The target is a DUF1330 domain-containing protein from Acidimicrobiia. The site addressed here spans a helix, neighboring strands and their loops, and mixes hydrophobic side chains with charged ones. The binder is a nanobody, numbered sequentially along its chain rather than by an antibody scheme. All structures and effects described are computed predictions, and none has been measured.

Target sequence: MYRSEYVRMPSSNHKGSAQETKAEDMAGYFVLHTKWHTLERLSEYQQGAQEAVAEYGGKFLVYDVRPEVIEGESEHAATVILEFADLETVKAWYNSPGYQKVLQIRLESSEGIGRFVTNSG

Starting nanobody: QVQLQESGGGLVQAGGSLRLSCATSTHLSDDYLMAWFRQAPGKEREFVAVLFLDDGRTDYANSVKNRFTISRDNAKNTVYLQMNSLKPEDTAVYYCAAQDLSGRRLFFGEIKNWGQGTQVTVSS

Predicted structure:
């Protein structure tokens, strides 16, 4: 039977469009906190990364080079949050030839933590 | 609108020194960075040095590290690039740039505030 999804109805046991209302909860995200210690190749990285993000349909939700630290120790770290259609897509973008071509620039020029994140559906 | 004017370029022998100046049309707040870029004939414009006005942090391209120093004189609205131990490979047009970080974005490819450039030629 059913479940759950419920689904809704009309009337009855019918179920409609309400089941699709949580599509955004299945989005995939790349969350990155970094501190760049050399900016020499920043433009090369940014250009290649933006091209790869666009190729995979990603969006910049957050880019902040001076996020406010309200607890913990993280001075001057930048925060980036990218949104993709789902977790599979963000992983495909990260492992794509286009992004991998410039990834080493960021890894050699900065320190930080990157994570793939999603909501459970 | 901030206007930038470089000066101090010229011809110098290898091993010599020059100091470039970049005068700004108004006092820049601590939300700005100031930077120097250079462009040699046939090459892309490349990063040389940056100074963050909020905490005074600097960074340099590896090719100029320990030879060039970026600094600021707040009283004169001027940023300097001291260039020591110059090499023929430093020959280029040097550009001063400013970027407002109050929007919390840092994209060197989106810098809008550039000077006109000053030629530095280092002879062997």
């Amino acid at each position: 039977m059913y479940r759950s999804e419920y689904v809704r109805m009309p009337s009855s046991n019918h179920k409609g469009s309400a089941q699709e209302t949580k599509a955004e909860d299945m989005a995939g995200y790349f969350v990155l906190h970094t501190k760049w210690h050399t900016l020499e190749r920043l433009s090369e990285y940014q250009q290649g990364a933006q091209e790869a993000v666009a190729e995979y349909g990603g969006k910049f939700l957050v880019y902040d080079v001076r996020p406010e630290v309200i607890e913990g120790e993280s001075e001057h770290a930048a925060t980036v949050i990218l949104e993709f259609a789902d977790l599979e897509t963000v992983k495909a973008w990260y492992n794509s030839p286009g992004y991998q071509k410039v990834l080493q620039i960021r890894l050699e020029s900065s320190e930080g933590i990157g994570r793939f994140v999603t909501n459970s559906g | 609108q901030v206007q930038l004017q470089e000066s101090g370029g010229g011809l110098v022998q290898a091993g010599g020194s020059l100091r470039l100046s970049c005068a700004t049309s108004t006092h820049l707040s601590d939300d700005y960075l100031m930077a120097w870029f250079r462009q040699a004939p046939g090459k892309e414009r490349e990063f040389v040095a940056v100074l963050f006005l909020d905490d005074g942090r600097t960074d340099y391209a590896n090719s100029v590290k320990n030879r060039f120093t970026i600094s600021r004189d707040n009283a004169k609205n001027t940023v300097y690039l001291q260039m020591n131990s110059l090499k023929p490979e430093d020959t280029a047009v040097y550009y001063c740039a400013a970027q407002d970080l109050s929007g919390r974005r840092l994209f060197f490819g989106e810098i809008k505030n550039w000077g006109q450039g000053t030629q530095v030629t280092v002879s062997s």

In the starting model, the binder's CDR3 lies along the target: R104 pairs with target D64 and V65, while R105, L106 and F107 cover target L42, Q46 and Y63. Binder F47, F52 and F108 gather around target L39, and binder D31 and D54 form salt bridges with target R66. Each variant is compared with the reference, the best design so far. Substitutions are always in the binder.

The first variant combines R104A and F107S, and the modelled interface deteriorates sharply. In the reference, R104 forms a salt bridge with target D64 and a backbone hydrogen bond with V65, while F107 rests against target Q46 and Y63. Alanine removes the charge and serine removes the ring. The variant cannot be placed reliably on the target, so its new contacts are unknown, and either loss could be responsible.

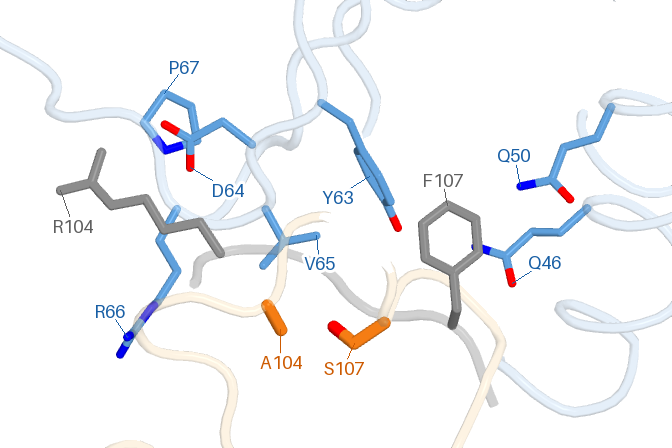
R104A and F107S are overlaid on the reference pose near target Q46, Y63 and D64, with old side chains gray, new ones orange and target residues blue. Only one of the repeated predictions is pictured each time, with dashes for its possible hydrogen bonds; a bond that most other predictions lack is treated as absent in the text.

With R104Y and L106V, predicted binding is much weaker, again without a dependable pose. Tyrosine keeps bulk at 104 but offers no positive charge to target D64. L106 normally lies against target L42, its backbone hydrogen bonding to Q46 and Y63, and the shorter valine may not reach as far.

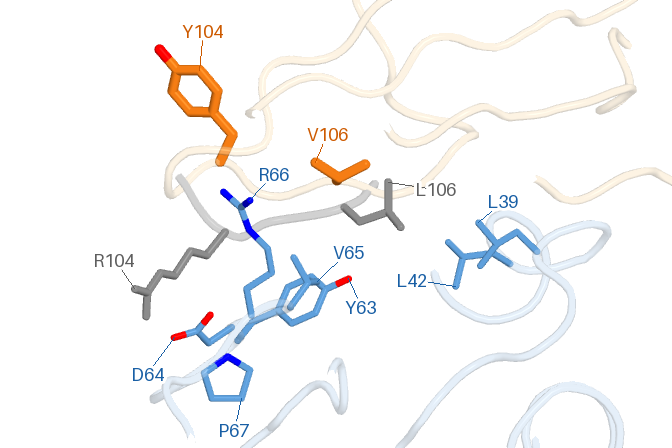
R104Y and L106V are overlaid on the reference pose beside target L42, Y63 and D64.

Pairing R104Y with L106P also has a strongly negative predicted effect. Proline restricts the backbone and has no amide hydrogen, a plausible liability where the main chain hydrogen bonds to the target. However, no convincing complex emerges, and R104Y alone could explain both this result and the previous one.

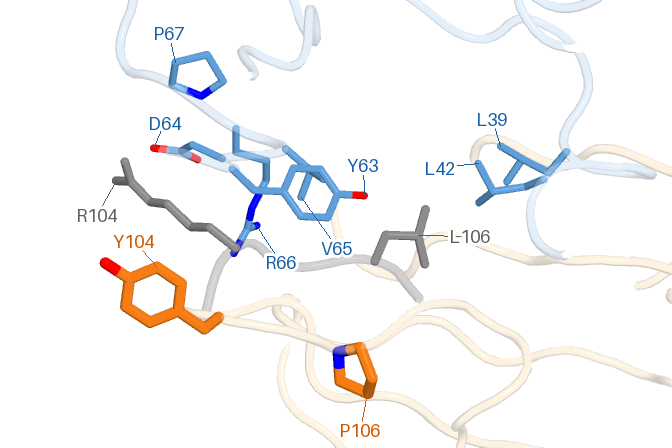
R104Y and L106P are overlaid on the reference pose near target L42, Y63 and D64.

D54Q with L101A is predicted to diminish binding greatly. Glutamine cannot reproduce the salt bridge from binder D54 to target R66, whereas L101 only grazes that arginine. The lost charge is the more obvious explanation, but the variant's placement is uncertain, and L101 could also support the shape of CDR3.

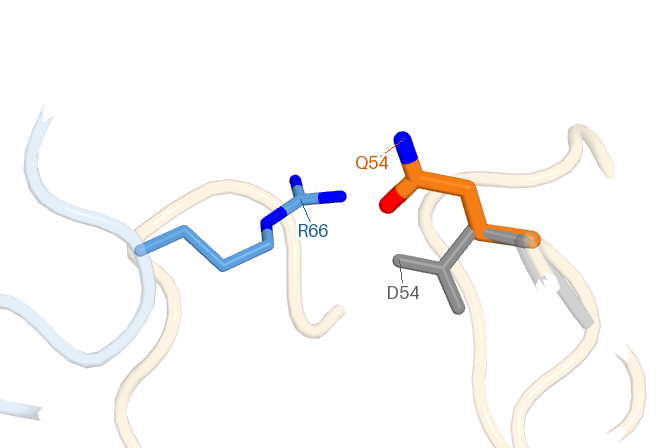
D54Q is overlaid on the reference pose next to target R66.

The S102D and L106F variant is a poorer predicted binder. Binder S102 has no consistent target contact, and aspartate adds a charge there. Phenylalanine keeps 106 hydrophobic but may be too broad for the space beside target L42. Without a trustworthy pose, neither explanation can be confirmed.

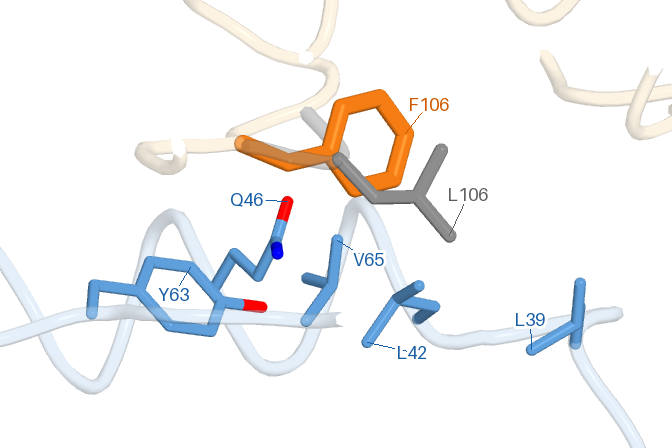
L106F is shown with target L39, L42, Q46, Y63 and V65.

For V50T with L101S, the modelled interface deteriorates severely and the pose is unresolved. Binder V50 and L101 only brush target L39 and R66, respectively, so direct contacts do not explain the size of the effect. Both substitutions make a hydrophobic residue polar, which may disturb the nanobody's own packing.

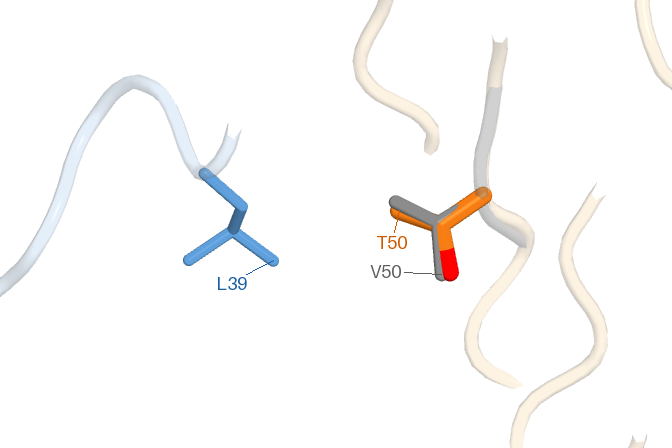
V50T is overlaid on the reference pose beside target L39.

D30S and D59E together give weaker predicted binding. Binder D30 is at the fringe of target R66, while D59 lies against target T38 and hydrogen bonds to the backbone of L39. Glutamate keeps the charge but moves it outward, possibly spoiling that fit. The model settles on no clear arrangement that would test this idea.

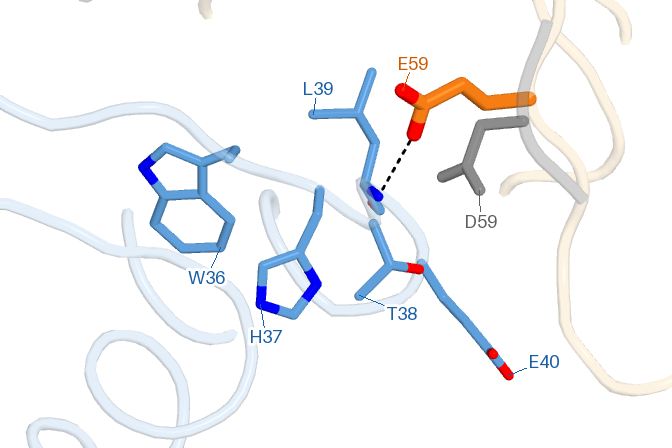
D59E is shown along the target segment from W36 to E40.

Combining D54G and R104F yields a far poorer predicted binder, with no reliable pose. Each substitution removes the binder's half of a salt bridge, to target R66 and D64 respectively. Glycine also adds flexibility to CDR2, and an aromatic ring is an unlikely substitute for arginine beside an acid.

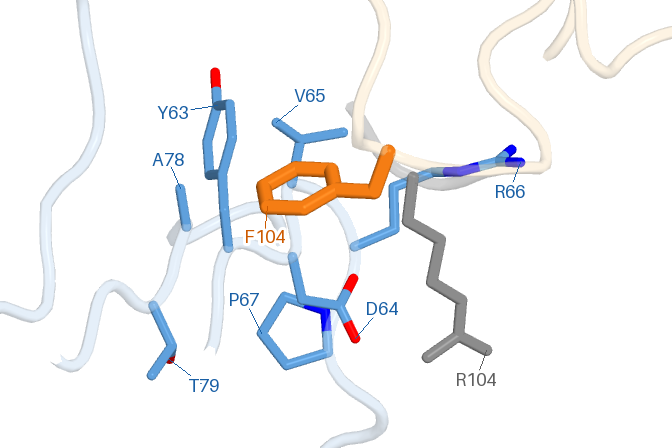
R104F is overlaid on the reference pose near target Y63, D64, V65 and R66.

The predicted effect of S102Y with F107I is negative. Isoleucine is hydrophobic, but lacks the flat face that F107 presents to target Q46 and Y63. Tyrosine adds bulk at 102, where serine had no regular partner. The pose is uncertain, so a need for a ring at 107 remains an inference.

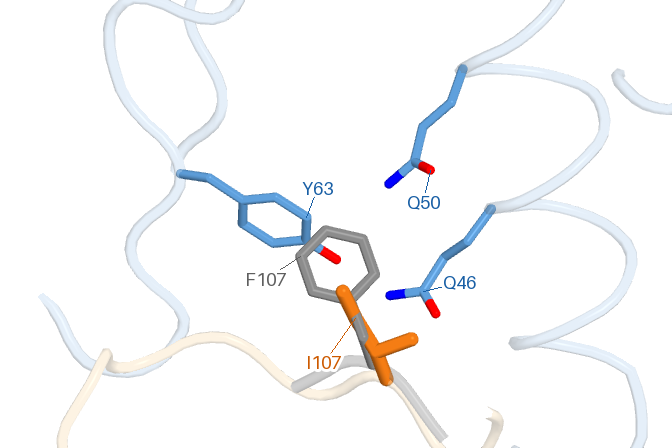
F107I is shown with target Q46, Q50 and Y63.

With D59I and F107Y, the modelled interface improves greatly. I59 gives up the hydrogen bond to target L39 and instead packs along H37, T38 and L39, suggesting that this patch suits a nonpolar side chain. Y107 retains the contacts with target Q46 and Y63, and its hydroxyl allows a hydrogen bond to Q50. Meanwhile, binder F52 loses contact with target L39. The gain cannot be divided between the substitutions, and both carry forward in the new reference.

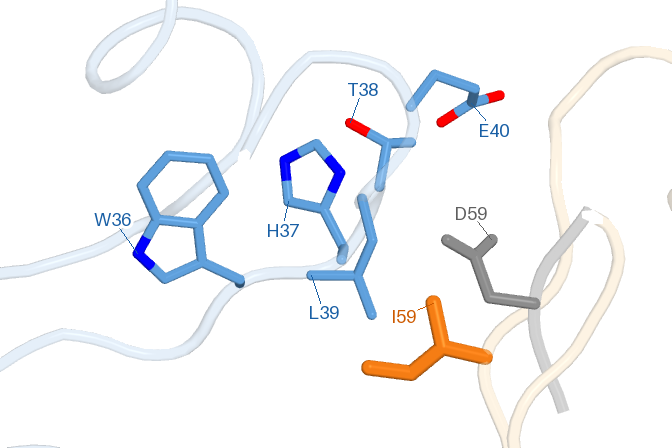
D59I is shown against target W36, H37, T38, L39 and E40.

Introducing R105Y and Y107R makes predicted binding much weaker. In the reference, both binder positions touch target Y63, and Y107 also engages Q46 and Q50. The exchange preserves composition and net charge, yet no credible pose remains. Where the ring and the charge sit evidently matters to the model.

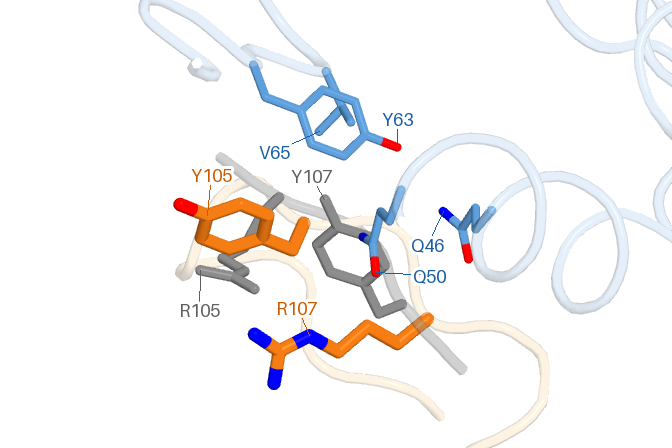
R105Y and Y107R are shown near target Q46, Q50, Y63 and V65.

L101A with R104T has a large negative predicted effect and leaves the complex poorly defined. Threonine cannot form the salt bridge to target D64, and alanine shortens a side chain that skims target V65 and R66. Small, aromatic and polar replacements of R104 have all accompanied losses, consistent with a need for its charge, although none is tested alone.

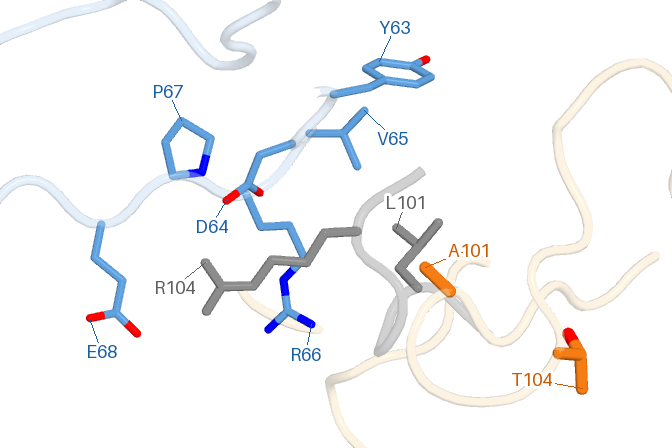
L101A and R104T are overlaid on the reference pose beside the target stretch from Y63 to E68.

D54E together with R57W is predicted to boost binding. E54 keeps the salt bridge to target R66 and also packs against it. R57 made only glancing contact with target K35 and A77, whereas W57 lies against K35 and H76. Tryptophan probably suits this spot because it offers a broad surface and removes a positive charge near a lysine. Binder D55 also gains a hydrogen bond to target H76, though it comes close to the like-charged E75. This variant becomes the reference, with both substitutions retained.

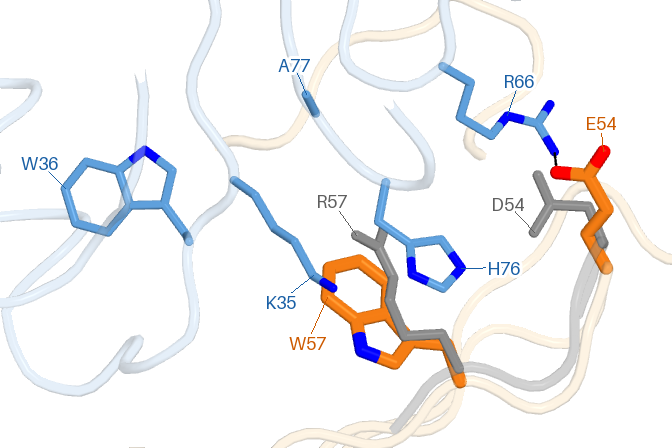
D54E and R57W are shown with target K35, R66 and H76.

When D31E and L101E are introduced, the modelled interface deteriorates markedly. The salt bridge from binder 31 to target R66 disappears, and neither glutamate finds a steady partner. Binder F52 now meets target R66 and binder L106 meets V65, but binder Y107 loses target Y63. These shifts suggest a rearranged interface, and show that adding an acid near an arginine does not guarantee a salt bridge.

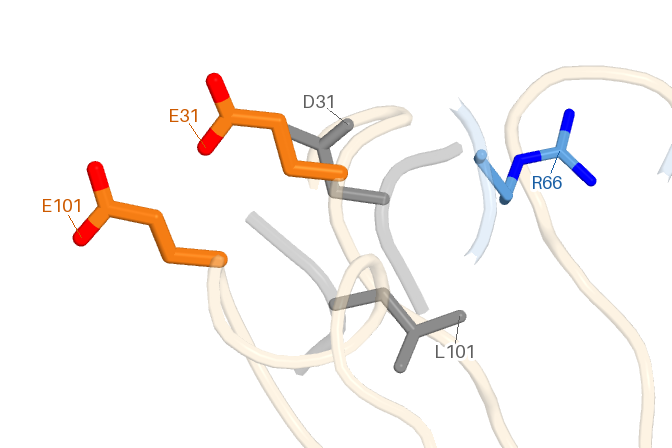
D31E and L101E are shown near target R66.

The D55N and F108K variant is a much poorer predicted binder, and its pose is unreliable. Asparagine should ease the repulsion between binder D55 and target E75, though it may alter the hydrogen bond to H76. Lysine puts a charge where F108 covers target L39 and L42. Disruption of that hydrophobic contact is the likelier cause, but is not isolated.

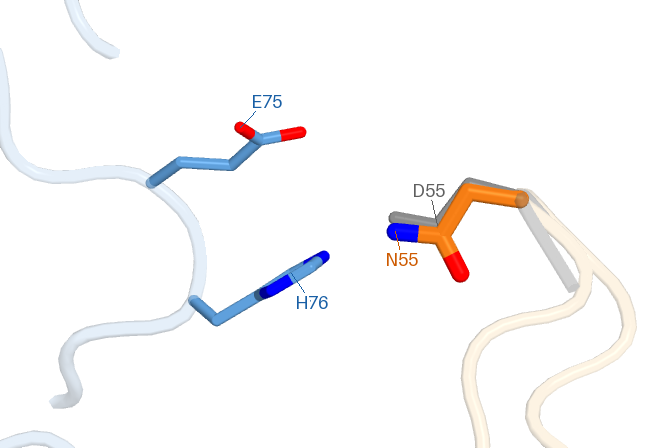
D55N is overlaid on the reference pose beside target E75 and H76.

W57N with L101Y is predicted to diminish binding substantially. Asparagine lacks the surface that W57 lays against target K35 and H76, and tyrosine puts a bulkier group at 101, on the edge of target R66. No dependable pose shows which matters more. Every replacement of L101 has been part of a large predicted loss, which hints at a role beyond its light contacts.

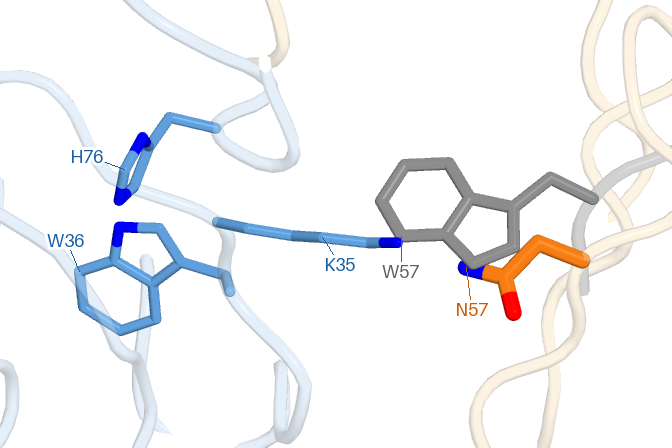
W57N is shown with target K35, W36 and H76.

With D31S and E54D, predicted binding is stronger. S31 gives up the salt bridge to target R66, while the restored D54 keeps its own and binder D55 gains one. The arginine is thus held by neighboring CDR2 acids. Binder I59 packs against target T38 again, and the backbone of binder Y60 hydrogen bonds to that threonine. Losing the bridge from position 31 is therefore tolerable here, which casts suspicion on L101E in the earlier pairing with D31E. Both substitutions are kept.

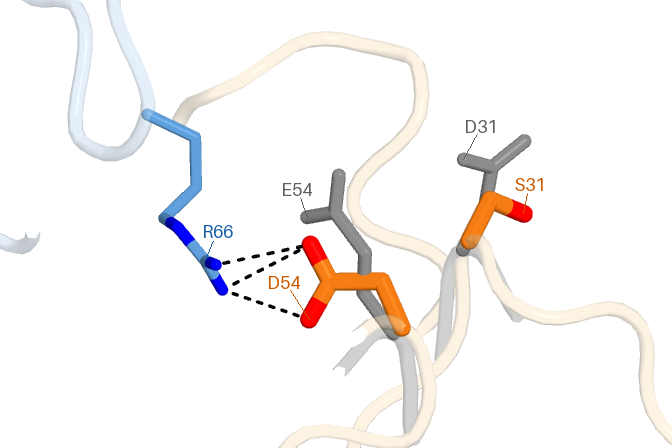
D31S and E54D are shown beside target R66.

This last variant is the best overall, with a confidently modelled interface and far stronger predicted binding than the start. Its net substitutions are D31S, R57W, D59I and F107Y.

Final nanobody: QVQLQESGGGLVQAGGSLRLSCATSTHLSDSYLMAWFRQAPGKEREFVAVLFLDDGWTIYANSVKNRFTISRDNAKNTVYLQMNSLKPEDTAVYYCAAQDLSGRRLYFGEIKNWGQGTQVTVSS

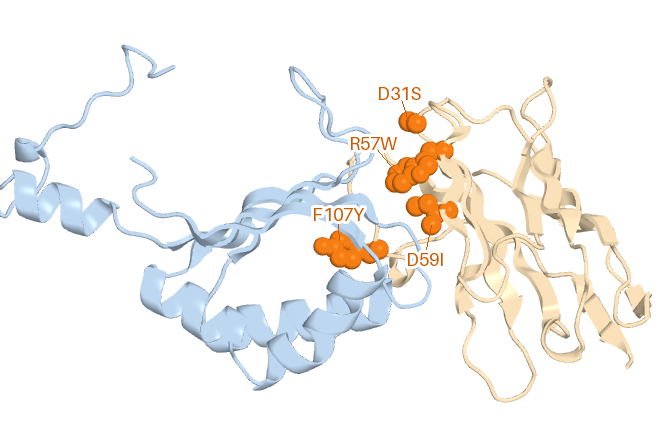
The final complex is shown with the target pale blue, the binder pale orange and side chains that differ from the start as orange spheres.

For this target, the predictions favor hydrophobic packing flanked by well-placed charges. Binder F47, I59, L106 and F108 cover the region around target L39 and L42. Tryptophan at binder 57 suits target K35 and H76. An aromatic ring at 107 suits target Q46 and Y63, although the tyrosine's hydrogen bond to Q50 does not persist in the final model. Arginine at binder 104 complements target D64, R105 rests on target Y63, and acids at binder 54 and 55 hold target R66, with no acid needed at 31.

The predictions argue against removing the charges at binder 54 or 104, placing a charge at 108, giving up the rings at 57 or 107, and replacing the leucines at 101 or 106. Because the substitutions all come in pairs, these preferences are inferences from recurring patterns and modelled contacts.